Engineer: The surface this nanobody covers is mostly one helical face, with loops beside it, on a putative Se/S carrier protein-like domain-containing protein.

The target is MKKEYVLAFSSFYKASYAQEKLAEHGMRAAVRKLPPELMKSCGYALYLVTSSIQSAADILEKNEIDFRGAYEIGDTGGKNVYRRVL

The starting nanobody is QVQLQESGGGLVQPGGSLRLSCAASGFTISKAFMSWVRQAPGEGREWVSSIIGPTGTTYYADSVKGRFTIARDNVKNTLYLLMDSLKSDDTAVYYCARIEFRRRNEHISWGQGTQVTVSS

Here is the predicted structure of the unmutated complex.
Amino acid sequence: MKKEYVLAFSSFYKASYAQEKLAEHGMRAAVRKLPPELMKSCGYALYLVTSSIQSAADILEKNEIDFRGAYEIGDTGGKNVYRRVL
Amino acid sequence: QVQLQESGGGLVQPGGSLRLSCAASGFTISKAFMSWVRQAPGEGREWVSSIIGPTGTTYYADSVKGRFTIARDNVKNTLYLLMDSLKSDDTAVYYCARIEFRRRNEHISWGQGTQVTVSS
Repeated sequence: MKKEYVLAFSSFYKASYAQEKLAEHGMRAAVRKLPPELMKSCGYALYLVTSSIQSAADILEKNEIDFRGAYEIGDTGGKNVYRRVL
Repeated sequence: QVQLQESGGGLVQPGGSLRLSCAASGFTISKAFMSWVRQAPGEGREWVSSIIGPTGTTYYADSVKGRFTIARDNVKNTLYLLMDSLKSDDTAVYYCARIEFRRRNEHISWGQGTQVTVSS
């Protein structure tokens, strides 16, 4: 079952490089600014729909790409809710 | 050795167009993470656009979306920035950059820059 996730990154370049590596493995993602709920400072997000967030994390680790956390996106009354899963 | 040489800058009127070029040597541009970054007088460097490796995925800053196009010629190993509908706010030195990721950090190789001036 596919779910929507946000991966948080410290730089645009890291998020963009992560998107490239995920695309090489058939995982489609979008780079955007981090939602305000998930940042204390400027940051970038990779939005991803997948049945396995662990598979995405493993790809990034193999390519030595650090991320600050992974969050599952839920919906409560039409408002996004973020739950850290990594 | 990695070398990046920008050209194509100049003086142009508002609404005009320019094409910047960045000749690359020492690596294959079609496999690289390439960016254009600009720096206006008295300001920090501002990311403009990127084209990423074999996928060719492109990204643009909101301030240039719809007006600028990043492209590459893999035969000539050259990166381009096609700039249309230029505004005075686009006045800056434009740098070509290659982004590498080593030991979990980005490393940026910069060109010398080319001046773009938009003035009536």

Analyst: Numbering runs sequentially along each chain, with no antibody scheme. Structures and outcomes alike are computed, and nothing here is measured in a lab.

Engineer: The first round combines I52L in CDR2 with I99V and E106I in CDR3. Is that a stronger binder than the start?

Analyst: The start has no reliable placement on the target, so the old contacts are unknown. The variant is predicted to be equivalent and is just as hard to place. The start remains the working design.

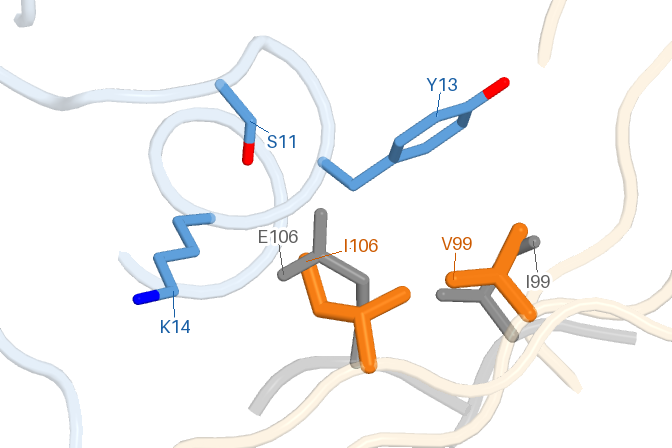
E106I and I99V near target S11, Y13 and K14, with old side chains gray, new ones orange and target residues blue. The close-ups each come from a single predicted structure, whose polar contacts are dashed; the text goes by what most predictions agree on, which may be fewer bonds.

Engineer: I'm deciding whether to order R103Y, in CDR3. Better or worse?

Analyst: R103 has no contacts we can trust, and predicted binding is about the same. The placement stays uncertain, so there is no chemistry to interpret.

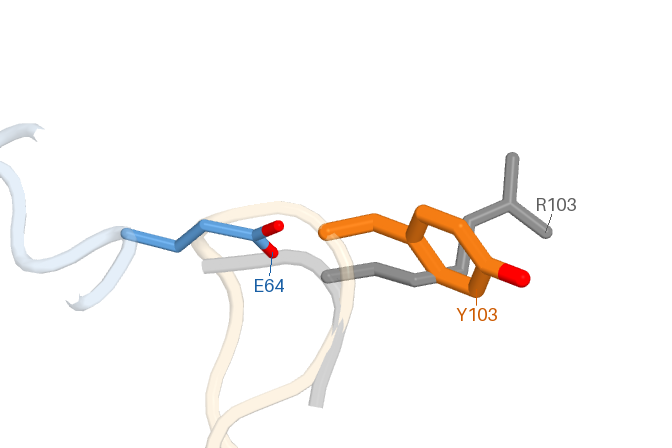
R103Y beside target E64.

Engineer: I'm thinking about E106Q alone. Worth it?

Analyst: The glutamate's partners are unknown too. No change in binding is expected, and removing the charge leaves the complex unresolved.

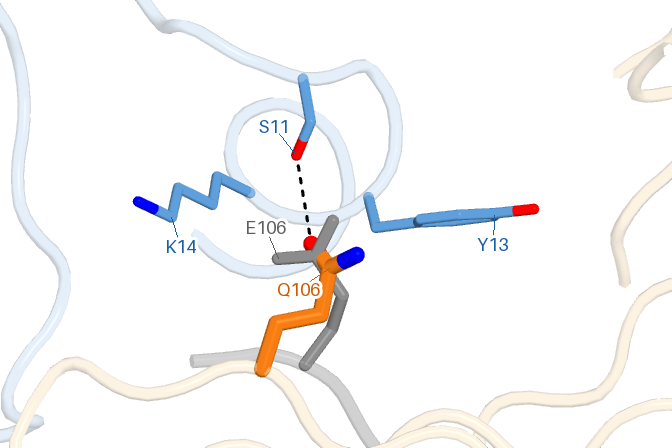
E106Q with target S11, Y13 and K14.

Engineer: Does Y59K, in CDR2, cost us anything?

Analyst: The tyrosine's contacts can't be assigned. There is no cost: predicted binding improves greatly, and this becomes the working design. The nanobody now settles into place, with its K59 against target S16 and hydrogen bonded to target Q19. A flexible chain with a polar tip probably suits this spot better than a ring.

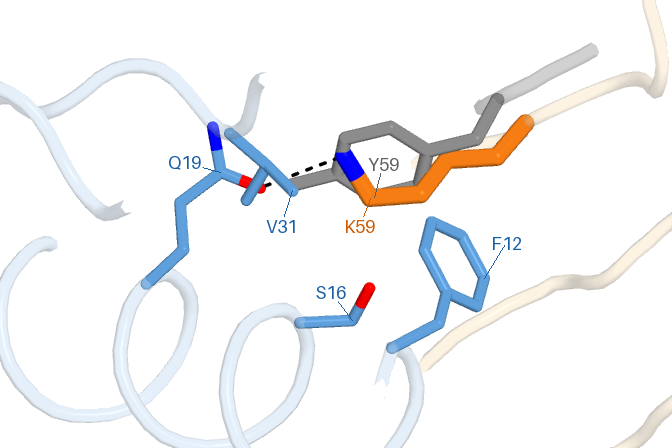
Y59K among target F12, S16, Q19 and V31.

Engineer: Is a variant with G53R, F101L and E106R stronger than that working design?

Analyst: In CDR2, G53 grazes target E20. In CDR3, F101 rests on target Y13, K14 and Y17, while E106 hydrogen bonds to target S11 and lies against Y13. The variant is predicted to be far weaker, with no dependable placement. Crowding at 53, the lost ring or the reversed charge could each contribute.

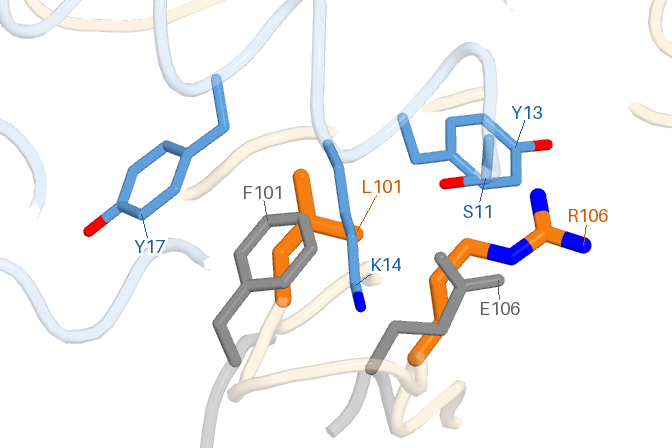
F101L and E106R laid onto the earlier design's pose, with target S11, Y13, K14 and Y17.

Engineer: Would R103G bind better or worse?

Analyst: R103 hydrogen bonds to target E64 through its own backbone. Predicted binding is about the same, so we keep arginine. Glycine only brushes that glutamate, and the unchanged result suggests the arginine side chain adds little.

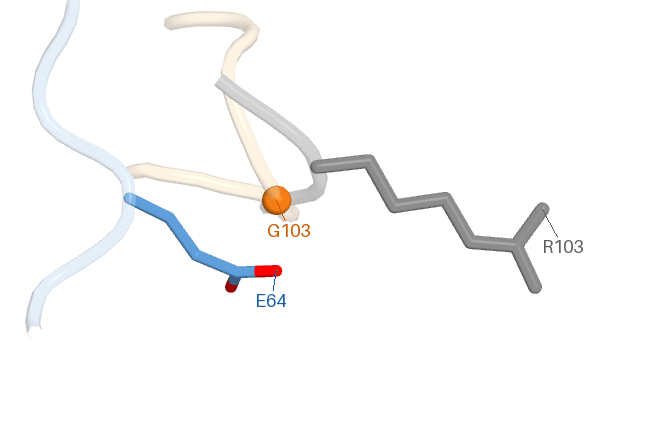
R103G next to target E64.

Engineer: Is F33W, in CDR1, worth making?

Analyst: F33 sits against target Y13, S16 and Y17. No change in binding is expected, so it stays. Tryptophan trades target Y13 for E20. Binder K59 gains a salt bridge to target E20 and a hydrogen bond to the S16 backbone, and binder N105 bonds to target K14. However, binder W47 loses target Y13 and binder T55 loses target E20, so gains and losses may cancel.

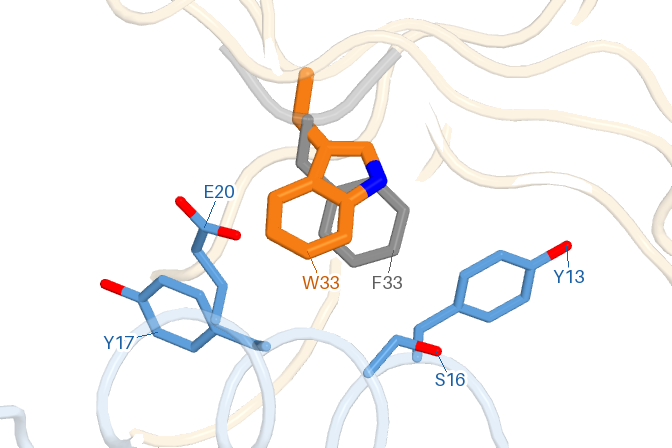
F33W with target Y13, S16, Y17 and E20.

Engineer: Do I52R, K59Q and R102H together cost any binding?

Analyst: I52 leans on target E20, K59 meets target S16 and Q19, and R102 in CDR3 skims target E64. Yes, a loss is predicted. R52 forms a salt bridge with target E20 and bonds to the S16 backbone, Q59 bonds to target S16 and Q19, and H102 has no lasting partner. Binder F33, W47 and T55 each lose an interaction, which may outweigh the new bonds, though no one mutation can be blamed.

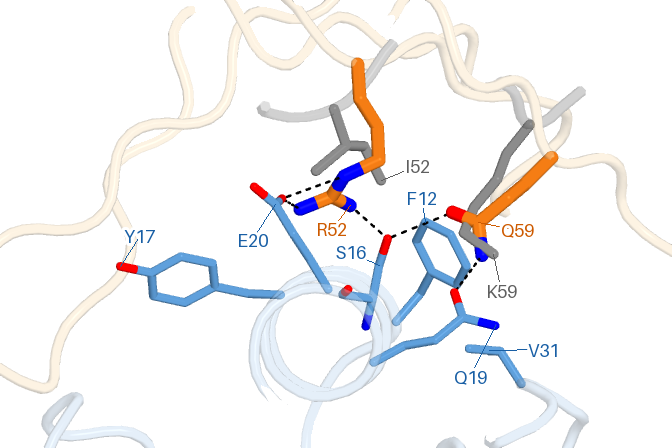
K59Q and I52R with target F12, S16, Y17, Q19, E20 and V31.

Engineer: Does I99F make a stronger binder?

Analyst: I99 presses against target Y13. No, the prediction is far weaker, and the nanobody can no longer be placed reliably. The ring may be too bulky for the space beside that tyrosine.

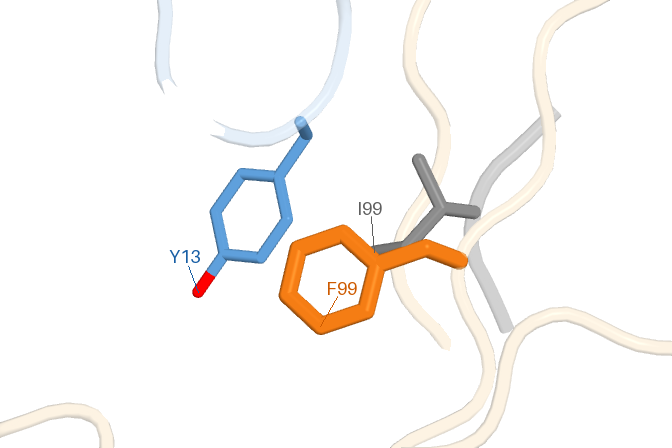
I99F beside target Y13.

Engineer: If I order F33Y, should I expect better or worse?

Analyst: It adds a hydroxyl to the ring covering target Y13, S16 and Y17. Worse; modelled binding drops. Y33 still meets both target tyrosines and hydrogen bonds to S16, so the contacts don't explain the drop.

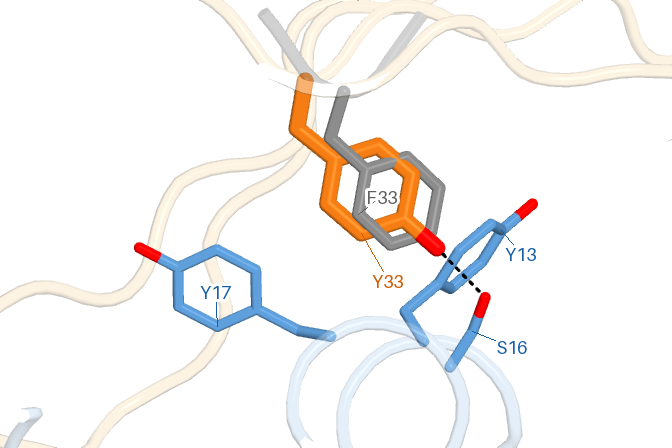
F33Y with target Y13, S16 and Y17.

Engineer: What about K59S? Worth it?

Analyst: K59 reaches target S16 and Q19. Probably not, as binding is predicted to fall. Serine keeps no consistent contact, likely because it is too short, and binder R103 loses its backbone bond to target E64.

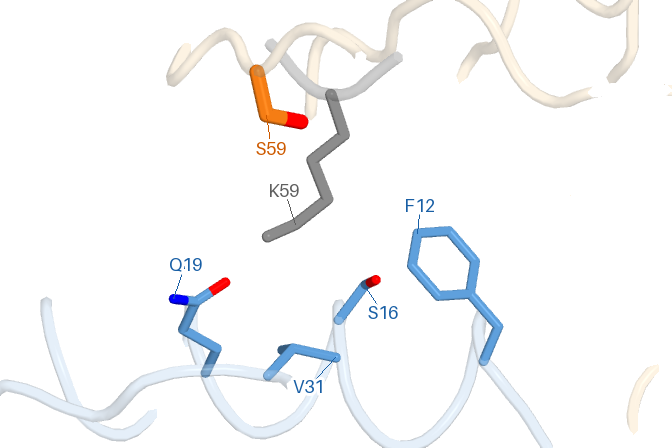
K59S near target F12, S16, Q19 and V31.

Engineer: Is there a cost to I99P?

Analyst: That replaces the isoleucine on target Y13. Yes, the predicted loss is large, and no trustworthy arrangement remains. Proline restricts the backbone and lacks an amide hydrogen, so it may distort the base of CDR3.

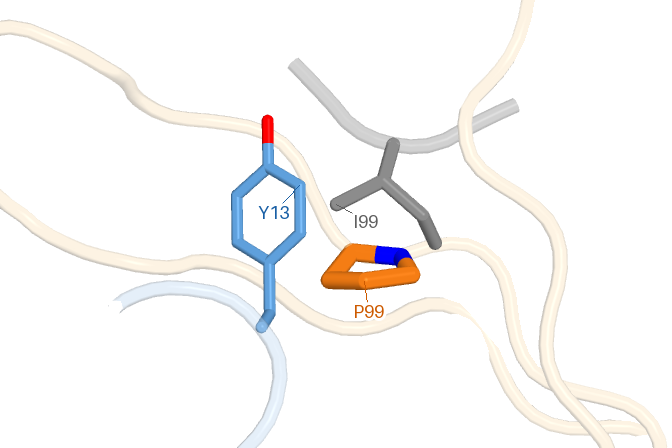
I99P next to target Y13.

Engineer: Is I99Y stronger than the working design?

Analyst: The same contact with target Y13 is at stake. No, computed binding is far weaker, and the placement is again uncertain. As with phenylalanine, an aromatic ring probably doesn't fit.

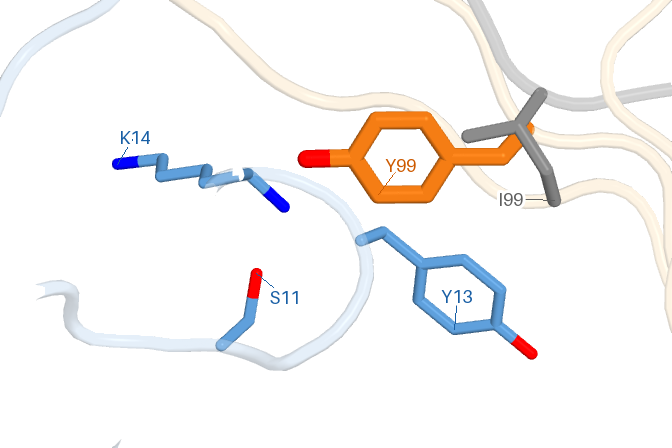
I99Y with target S11, Y13 and K14.

Engineer: Better or worse with I52N?

Analyst: I52 lies against target E20. Much worse in the prediction, with no settled complex to inspect. The position may need a longer hydrocarbon stretch, which isoleucine and even arginine offer and asparagine lacks.

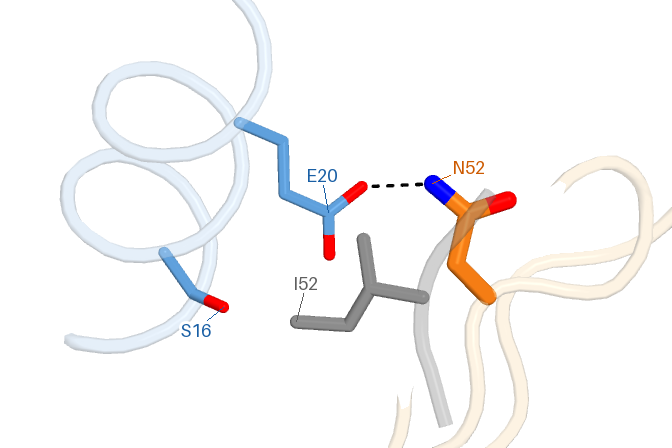
I52N near target S16 and E20.

Engineer: I'm considering I99V, F101W and R104Y, all in CDR3. Worthwhile?

Analyst: I99 touches target Y13, and F101 covers target Y13, K14 and Y17. R104 forms salt bridges with target E61 and D66, and its backbone bonds to target K14. Probably not; binding is expected to fall. V99 and W101 keep the same partners, while Y104 hydrogen bonds to target E61 and rests on E64, I65 and D66. Losing the salt bridges could matter, but this round doesn't isolate that.

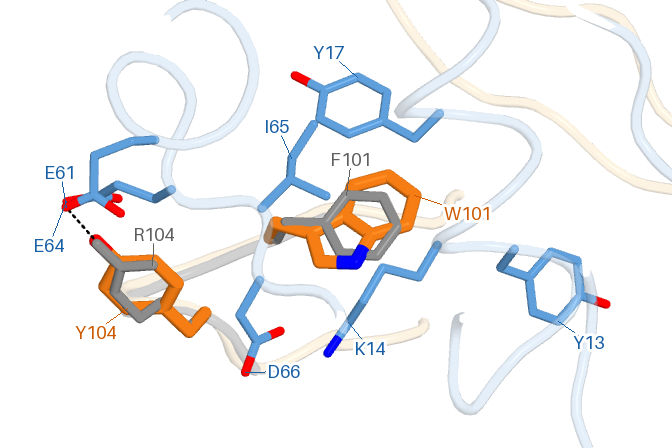
R104Y and F101W with target Y13, K14, Y17, E61, E64, I65 and D66.

Engineer: Does T57R, in CDR2, cost us anything?

Analyst: T57 makes only glancing contact with target E20. No cost; predicted binding holds. Arginine reaches target Q19 and forms a salt bridge with E20, perhaps gaining only enough to pay for shedding water and losing flexibility. We keep threonine.

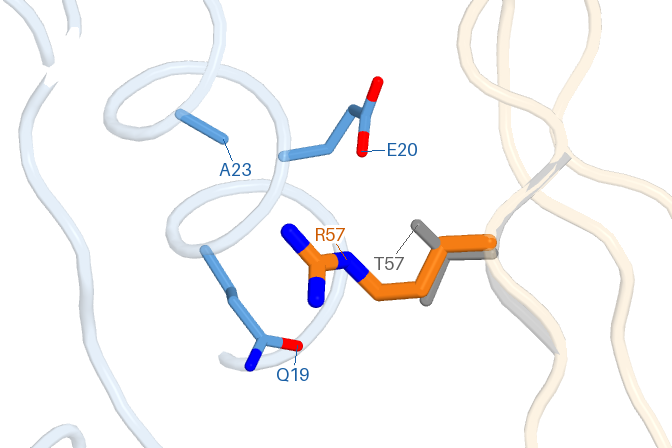
T57R with target Q19, E20 and A23.

Engineer: Is the combination of P54N, F101I and R103G stronger?

Analyst: P54 in CDR2 grazes target E20 and E24, F101 covers target Y13, K14 and Y17, and the R103 backbone bonds to target E64. Yes, it is predicted to be stronger, and all three join the working design. N54 stays peripheral, I101 keeps the ring's partners and adds target I65, and G103 bonds backbone to backbone with target E64. Binder I52 also gains target S16, and the binder's T55 backbone bonds to target E20. A closer fit of both loops is plausible, though R103G alone is neutral and no single mutation earns the credit.

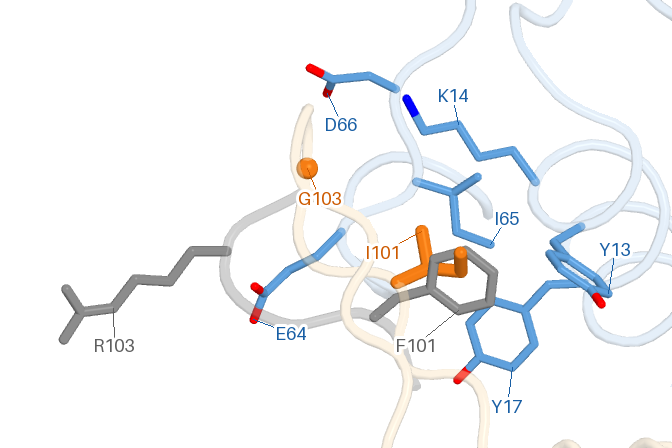
F101I and R103G with target Y13, K14, Y17, E64, I65 and D66.

Engineer: Suppose I order G56K with the reversals I101F and G103R. Better or worse?

Analyst: G56 in CDR2 brushes target E20, I101 spans target Y13, K14, Y17 and I65, and G103 pairs with the target's E64 backbone. Worse; predicted binding drops. K56 finds no stable partner and F101 misses target I65, although R103 still bonds to target E64 and binder R104 gains contacts with target E61 and E64. That fits a preference for I101 with G103, but K56 could also be responsible.

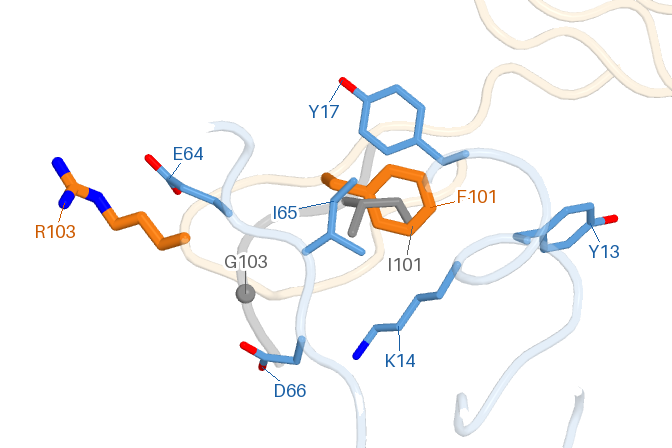
I101F and G103R with target Y13, K14, Y17, E64, I65 and D66.

Engineer: Is T55R, in CDR2, worth it?

Analyst: T55 rests on target E20 and hydrogen bonds to it through both side chain and backbone. Probably, yes: a gain is predicted, and it enters the working design. R55 forms a salt bridge with target E20, lies against A23 and bonds to that alanine's backbone. Binder I108 also picks up target Y13. Arginine's length likely lets it pair with the acid while reaching farther along the helix.

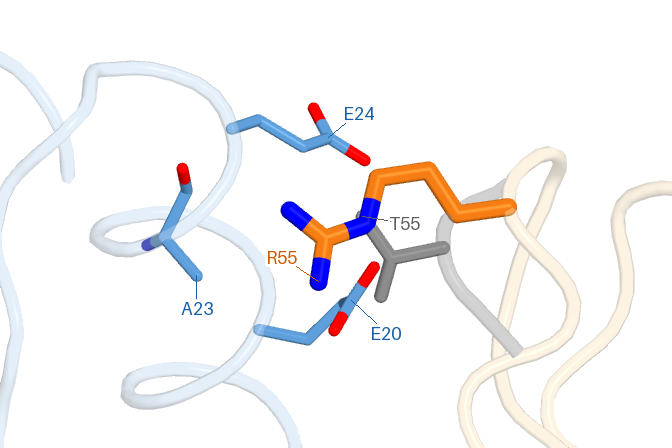
T55R with target E20, A23 and E24.

Engineer: Which design ranks highest overall?

Analyst: The one carrying P54N, T55R, Y59K, F101I and R103G, which has a confidently modelled interface and is predicted to bind far better than the start.

Its sequence is QVQLQESGGGLVQPGGSLRLSCAASGFTISKAFMSWVRQAPGEGREWVSSIIGNRGTTKYADSVKGRFTIARDNVKNTLYLLMDSLKSDDTAVYYCARIEIRGRNEHISWGQGTQVTVSS

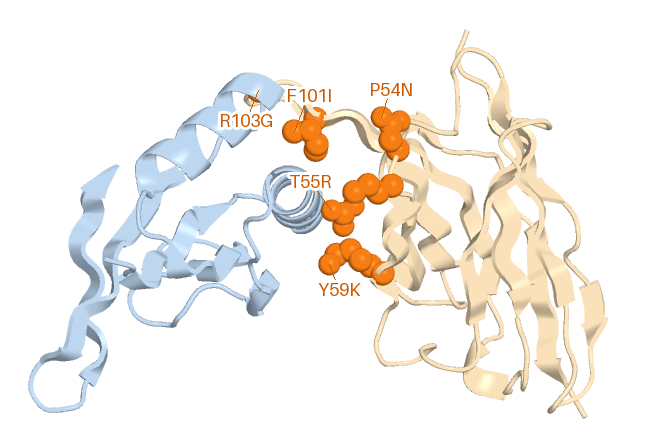
The whole final complex, with the target pale blue, the binder pale orange and side chains that differ from the start as orange spheres.

Engineer: So what does this target want from a binder?

Analyst: The predictions favor hydrophobic cover over target F12, Y13 and Y17, supplied between them by binder F33, framework W47, I52, I99, I101 and I108. Position 99 appears to need a compact, branched side chain, and 52 a substantial hydrocarbon surface. Phenylalanine or tryptophan serves at 33, while the support for isoleucine at 101 comes only from combined mutations.

Around that patch, they favor long, basic side chains at particular spots: lysine at 59 for target S16 and Q19, and arginine at 55 for target E20 and A23. Binder T57 hydrogen bonds to target E20, binder E106 to target S11, and the backbones of binder G103 and R104 hold the target loop at E64 and D66.

They argue against aromatics or proline at 99, asparagine at 52, tyrosine at 33, and serine or tyrosine at 59. An extra polar contact is not enough on its own, since the salt bridge from binder R57 leaves predicted binding unchanged and the hydrogen bond from binder Y33 comes with a predicted loss.